# Editing a minibinder against the ribosomal silencing factor RsfS

A binder for this site on bacterial RsfS has to cover aliphatic and aromatic side chains while accommodating the aspartates and exposed backbone groups that lie among them. The starting point for this problem was an 82-residue helical minibinder. All structures were computed, and outcomes reflect predictions about the interface, not measured affinities.

Target sequence: MNDTKILIEKIKEGIQEKKGKNIIIADLTSIEDTICKYFVICQGNSPSQVNAIVDSVKEFAREGADSKPTAIDGLRNAEWVAMDYSDVLVHVFLPEVRSFYNLEHLWADAKLTQIPDLD

Starting binder: MSKKEEIKELRKELQEYYASKGEEEDGNVAVGFFLTAAVVAVGNSSPEDIEKAKKFLIEAIEKNKNDPELLRILKEALEIIQ

Folding the sequences together gives this model.
Amino acid sequence: MNDTKILIEKIKEGIQEKKGKNIIIADLTSIEDTICKYFVICQGNSPSQVNAIVDSVKEFAREGADSKPTAIDGLRNAEWVAMDYSDVLVHVFLPEVRSFYNLEHLWADAKLTQIPDLD
Amino acid sequence: MSKKEEIKELRKELQEYYASKGEEEDGNVAVGFFLTAAVVAVGNSSPEDIEKAKKFLIEAIEKNKNDPELLRILKEALEIIQ
Repeated sequence: MNDTKILIEKIKEGIQEKKGKNIIIADLTSIEDTICKYFVICQGNSPSQVNAIVDSVKEFAREGADSKPTAIDGLRNAEWVAMDYSDVLVHVFLPEVRSFYNLEHLWADAKLTQIPDLD
Repeated sequence: MSKKEEIKELRKELQEYYASKGEEEDGNVAVGFFLTAAVVAVGNSSPEDIEKAKKFLIEAIEKNKNDPELLRILKEALEIIQ
């Protein structure tokens, strides 16, 4: 329980370190029988920034939460990168791709928390 | 085996696929689509949300036509959630 909260905090910090924007945490714990507990969704303004955010998330999660992803994909195009941390799924999008898929509003029962952007 | 258990097994196969490829480089987009669809499909979801999950998996299948192992995993996931 506390390890997942620590992991989410470190993921958030990693996104913020590389100026990731519009961070949303979708809490799925009220949805019975799901295979994960949280989505963390954010955006970068270019493929370079998306990759930088992904690298930063890997570093912060490893150093601060002793966690490494069990799978990552989408890296070549860097339009939507997904990172599987088991109970936490991280999604890093380009803005137009994020708007198209609209993942944070997919589940009616998910509780959404928006993390204010850092300047 | 329940839908949830079947999807968990496919998730393990997907994890093993990426472990065998190394951690850093791929051109695939299977994880985002699979996990998004699987969460919707095995939870207590509406028919509308299940249809969105099917569309996600169909797009993932299209994007991964050149990778037989990912294609198999994605097609099995689609069959499970139908």

In the starting model, binder helix 1 formed salt bridges with target D33 and D84 and lay against target T70, A71 and D73. Helix 2 met a largely nonpolar surface including target I35, F39, W80, A82, L89 and W107, while helix 3 covered target Y101, L103 and L106. Every edit below was made in the binder, and each mutant was built from and compared with the incumbent, the best design up to that point.

## 1. Q15T and G43H

Q15 in helix 1 rested against target T70, and G43, in a loop, grazed target E32 and T34. The predicted effect of replacing both was strongly negative. No reliable binding pose emerged, so the contacts offered no explanation and neither edit could be singled out. The starting design remained the incumbent.

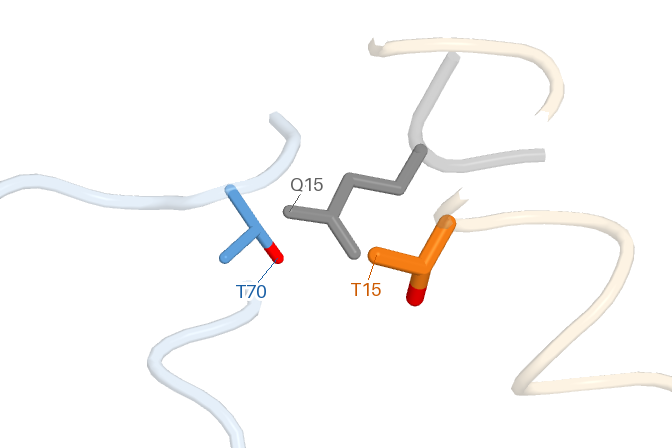
Q15T beside target T70, with the old side chain in gray, the new one in orange and target residues in blue. Only one of the repeated predictions is pictured each time, with dashes for its possible hydrogen bonds; a bond that most other predictions lack is treated as absent in the text.

## 2. V31L and K63R

V31 in helix 2 lay against target D73 and A82 and hydrogen-bonded to D73 through its backbone. K63 in helix 3 had no consistent partner. Together the edits had a positive predicted effect, and this mutant became the incumbent.

L31 kept those contacts and also reached target A71 and I72, while R63 hydrogen-bonded to target Y101. Elsewhere, binder E23 gained a salt bridge with target K58. Leucine probably covered the strand surface more fully, and arginine may have reached the tyrosine more readily, but their contributions were not separated.

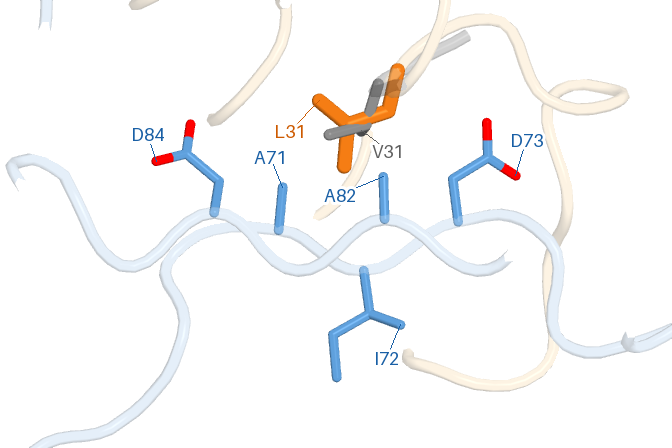
V31L with target A71, I72, D73, A82 and D84.

## 3. R11E and L31H

R11 in helix 1 formed a salt bridge with target D84 and hydrogen bonds to the backbone of target I35 and S86. L31 covered target A71, I72, D73 and A82. The predicted effect was negative by a wide margin, and both edits were dropped.

The mutant could not be placed on the target with confidence. Plausibly, glutamate was repelled by D84, histidine suited the leucine's mostly nonpolar surroundings poorly, or both.

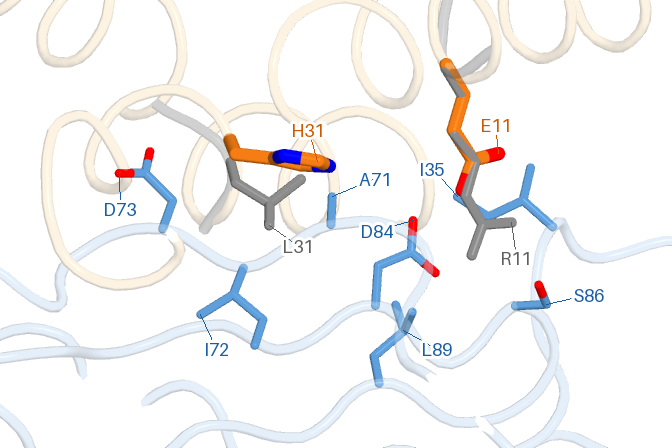
L31H and R11E laid onto the incumbent's pose, with target I35, A71, I72, D73, D84, S86 and L89.

## 4. V29N

V29, in the loop before helix 2, leaned on target W80 and made a backbone hydrogen bond to target D73. Asparagine had a positive predicted effect and was carried forward.

N29 preserved both interactions and added a hydrogen bond to the W80 backbone. Its amide probably satisfied a polar group that valine's side chain could not. The gain came even though binder V40 lost contact with target W107 and binder E59 lost its hydrogen bond to target Y101.

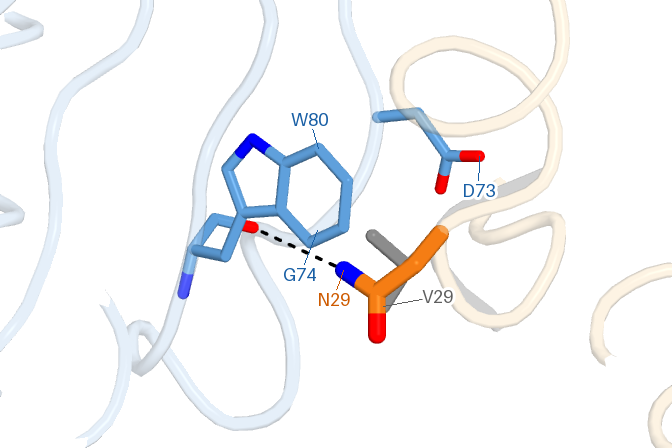
V29N with target D73, G74 and W80.

## 5. D26L and R63V

Loop residue D26 sat near the like charge of target D73, touched target G74 and R76, and hydrogen-bonded to the R76 backbone. R63 hydrogen-bonded to target Y101. For this pair the predicted effect was negative, so the incumbent stood.

L26 lay against D73 and had a backbone hydrogen bond with R76, but V63 found no lasting partner. Binder V39 also lost target F39 and W107. Any relief of charge repulsion was apparently outweighed by the losses.

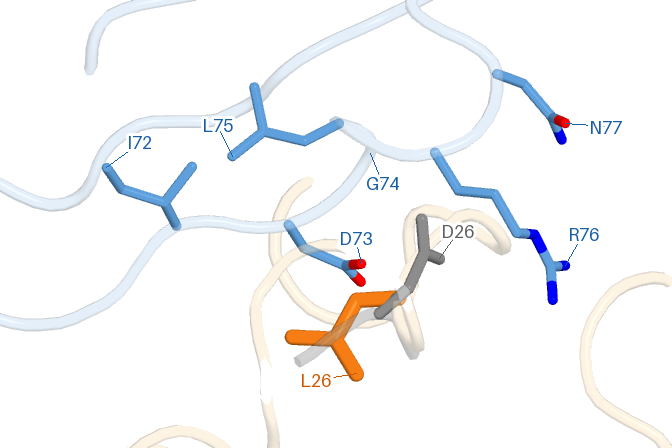
D26L beside the target segment from I72 to N77.

## 6. E25R and V39Y

Loop residue E25 made no persistent contact, whereas V39 in helix 2 touched target I35, F39 and W107. The predicted effect was positive, and the incumbent acquired both edits.

Y39 retained the valine's partners and extended to target L28, suggesting that the ring filled more of this hydrophobic patch. R25 only brushed target I72 and D73, though its charge may have suited the acidic neighborhood. Several other contacts shifted, with binder V40 now meeting target L106, and neither edit was tested alone.

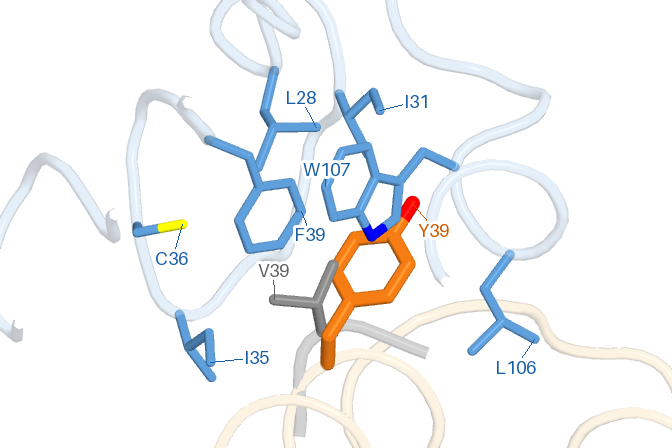
V39Y among target L28, I31, I35, C36, F39, L106 and W107.

## 7. N28V

N28, in the loop before helix 2, had only marginal contact with target D73. Valine produced a negative predicted effect and was not kept.

V28 merely skirted target D73, G74 and N77. Binder G27 lost its backbone hydrogen bond to D73, while binder R25 and L31 gained polar contacts with that aspartate. These exchanges did not clearly explain the result, although a β-branched residue may have disfavored the loop's conformation.

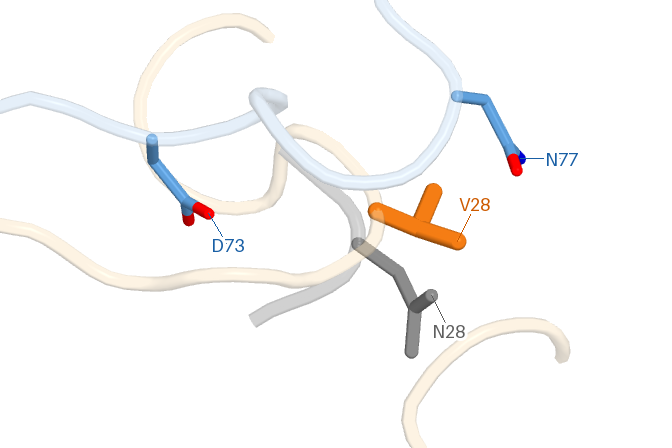
N28V near target D73 and N77.

## 8. G32V and D49L

G32 in helix 2 lightly touched target W80 and A82, and D49 in helix 3 rested on target L106. A large negative effect was predicted, leaving the incumbent unchanged.

V32 pressed against W80 and A82, but binder N29 lost its contacts with target G74 and W80, including the hydrogen bond to the W80 backbone. L49 hardly reached L106. Bulk at position 32 may have displaced the neighboring loop, though the edit at 49 could also have contributed.

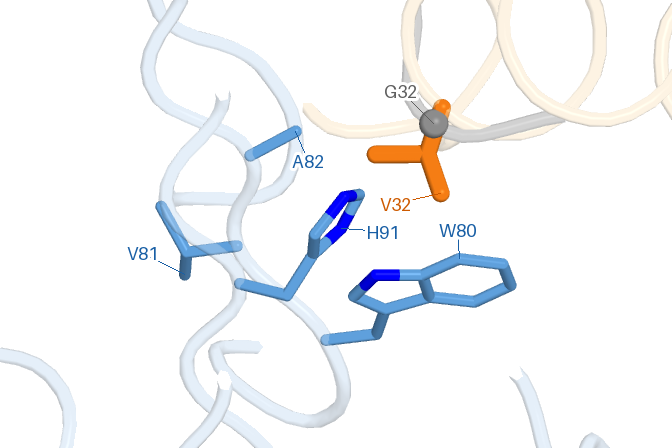
G32V facing target W80, V81, A82 and H91.

## 9. L31N and R63E

L31 covered target A71, I72, D73 and A82, and R63 hydrogen-bonded to target Y101. The predicted effect proved strongly negative, and the mutant was discarded.

N31 made only a backbone hydrogen bond to D73, and E63 had no stable contact. The salt bridge between binder K4 and target D33 also disappeared. The likely cost was losing nonpolar coverage and the tyrosine hydrogen bond together.

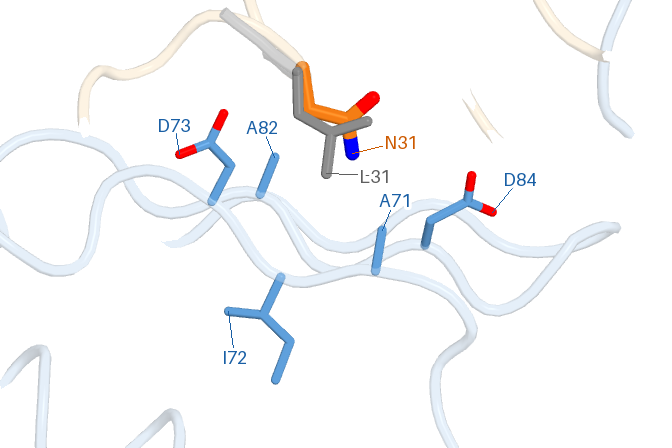
L31N with target A71, I72, D73, A82 and D84.

## 10. A38L

A38 in helix 2 sat against target I35. This single edit had a large negative predicted effect and was rejected.

L38 still touched only I35. Binder R25 and N29 gained contacts, while the hydrogen bonds from binder G27 to target D73 and from binder R63 to target Y101 vanished. Such distant changes suggested that the larger side chain shifted the binder in a space better suited to alanine.

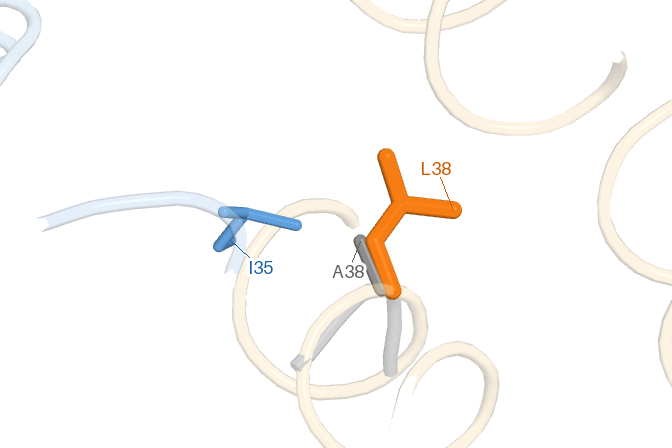
A38L against target I35.

## 11. Y18N

Y18 in helix 1 lay across target A71 and D73 and hydrogen-bonded to D73. With asparagine, the predicted effect was negative, and tyrosine was retained.

N18 kept only the A71 contact. It was probably too short to replace a ring that both covered the strand and delivered a hydroxyl to the aspartate.

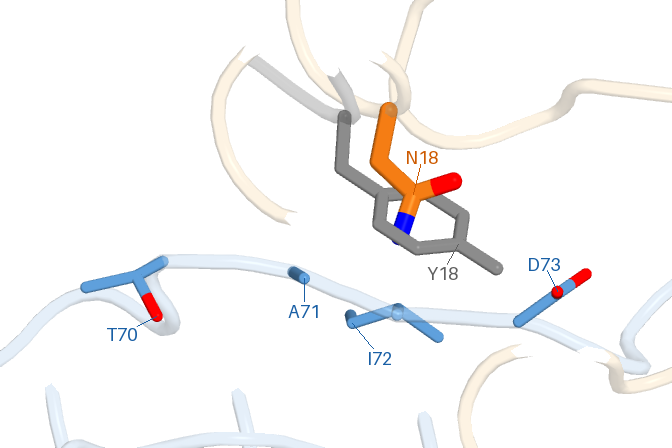
Y18N beside target T70, A71, I72 and D73.

## 12. D49Y

D49 in helix 3 contacted target L106. The prediction for tyrosine was strongly negative, so the incumbent held.

Y49 also touched L106, but binder V40 lost that leucine and binder V42 lost target D33. The ring may have crowded the neighboring packing. Leucine here had also appeared in a much poorer mutant, consistent with this position disfavoring large hydrophobic residues.

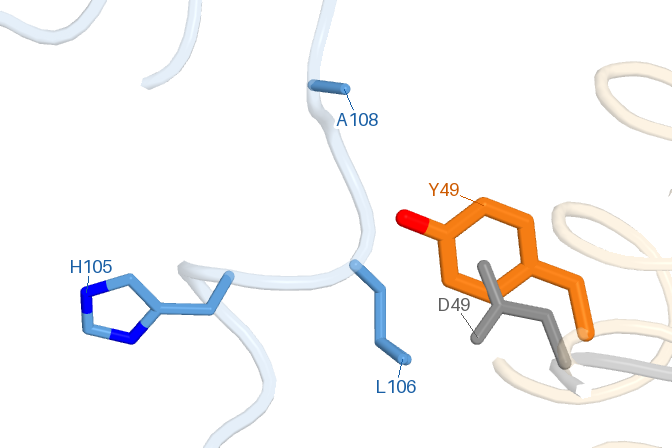
D49Y near target H105, L106 and A108.

## 13. Q15K and L31I

In the incumbent, Q15 hydrogen-bonded to target D84, and L31 spanned target A71, I72, D73 and A82. Their replacement had a strongly negative predicted effect, and neither edit survived.

K15 lay against target T70 without pairing with D84, so the added charge did not yield a salt bridge. I31 missed I72, as the original valine had. Leucine's shape may therefore have mattered beyond its hydrophobicity, although the lost hydrogen bond was an equally plausible cause.

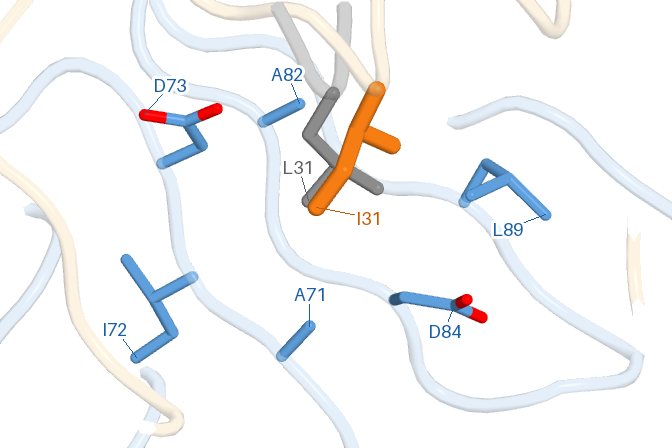
L31I with target A71, I72, D73, A82, D84 and L89.

## 14. A30K and L35M

Both positions belonged to helix 2, where A30 made a backbone hydrogen bond to target D73 and L35 touched target L89. The predicted effect was large and negative, and the incumbent was kept.

K30 added a salt bridge with D73, and M35 reached target I35 as well as L89. However, binder G27, T36 and V42 lost contacts with target D73, L103 and D33, respectively. The local contacts did not account for the outcome; the longer side chains may have disturbed how the helix sat.

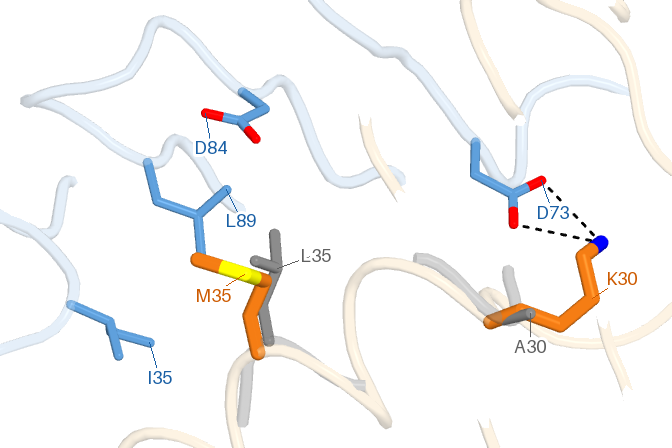
L35M and A30K with target I35, D73, D84 and L89.

## 15. R11M and V40A

R11 linked target D84 with the backbone of target I35 and S86, while V40 in helix 2 rested on target L106. Here the predicted effect was heavily negative, and the edits were set aside.

M11 touched I35 but made none of the arginine's polar interactions, and A40 no longer contacted the target reliably. Methionine's inability to stand in for a charged hydrogen-bond donor probably mattered, as may the lost packing at position 40.

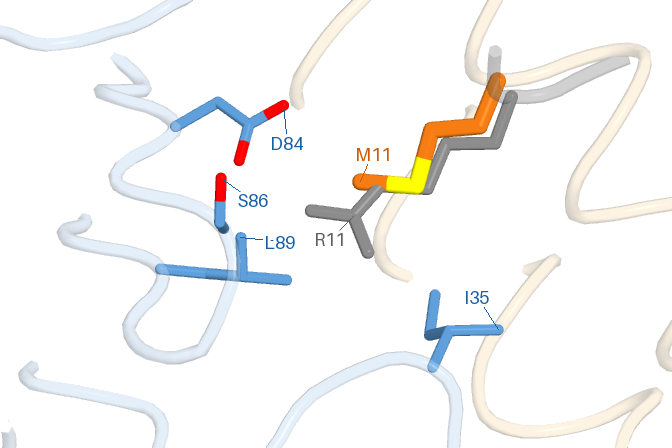
R11M with target I35, D84, S86 and L89.

## 16. K4E and R11L

K4 and R11 in helix 1 formed salt bridges with target D33 and D84, respectively, and R11 also bonded to the backbone of target I35 and S86. The edits had a strongly negative predicted effect and were not adopted.

No dependable pose was obtained. Glutamate would be expected to repel D33, and leucine could not reproduce the arginine's bonds. Every mutant lacking R11 fared much worse, although each carried a second edit.

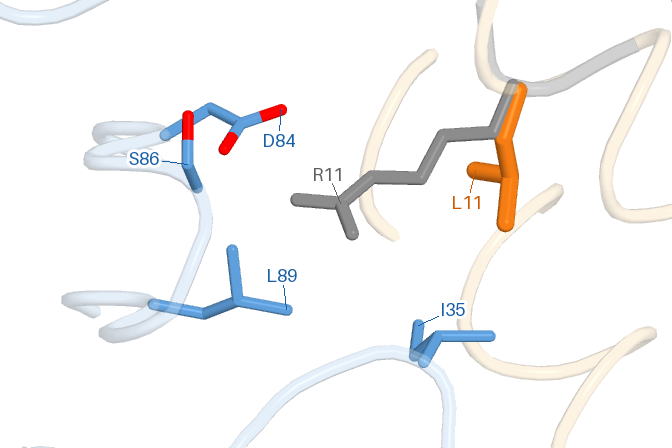
R11L laid onto the incumbent's pose, with target I35, D84, S86 and L89.

## The best design

The best design was mutant 6, which combined E25R, V29N, V31L, V39Y and K63R. Its interface was modelled with confidence, and its predicted improvement over the start was large.

Final binder: MSKKEEIKELRKELQEYYASKGEERDGNNALGFFLTAAYVAVGNSSPEDIEKAKKFLIEAIERNKNDPELLRILKEALEIIQ

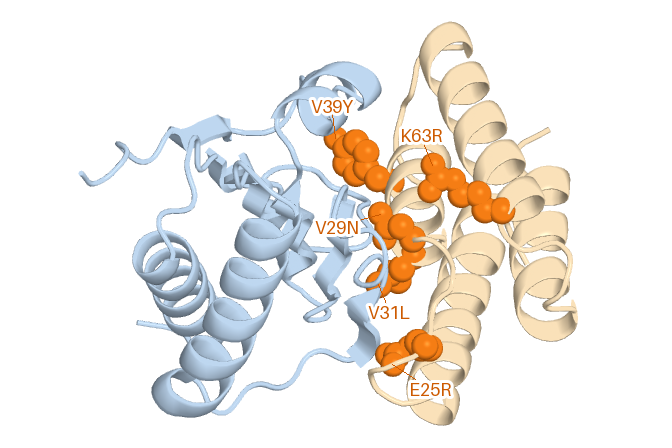
The final complex, with the target in pale blue, the binder in pale orange and side chains that differ from the start as orange spheres.

## What the target wants from a binder

The predictions favored polar groups matched to particular partners. Binder K4 and R11 supplied positive charge to target D33 and D84, with arginine also bonding to the target backbone and Q15 to D84. Binder Y18 and the backbone of the 27–30 segment engaged target D73, N29 bonded to the target W80 backbone, and R63 to target Y101. Of these, asparagine at 29 and tyrosine at 18 had the support of single edits.

For the nonpolar surface, the favored design placed leucine at 31 over target A71, I72 and A82, and tyrosine at 39 against target L28, I35, F39 and W107. Binder F33, L35, V40 and F56, never edited alone, completed the coverage of target W80, L89, Y101, L103 and L106.

The predictions disfavored added bulk at binder positions 38 and 49, valine at 28 and, less certainly, filling the space beside G32. Paired edits also argued against removing R11 or R63, reversing the charge at 4, or making position 31 polar. An extra salt bridge or hydrophobic contact did not ensure a predicted gain, particularly when established contacts were lost elsewhere.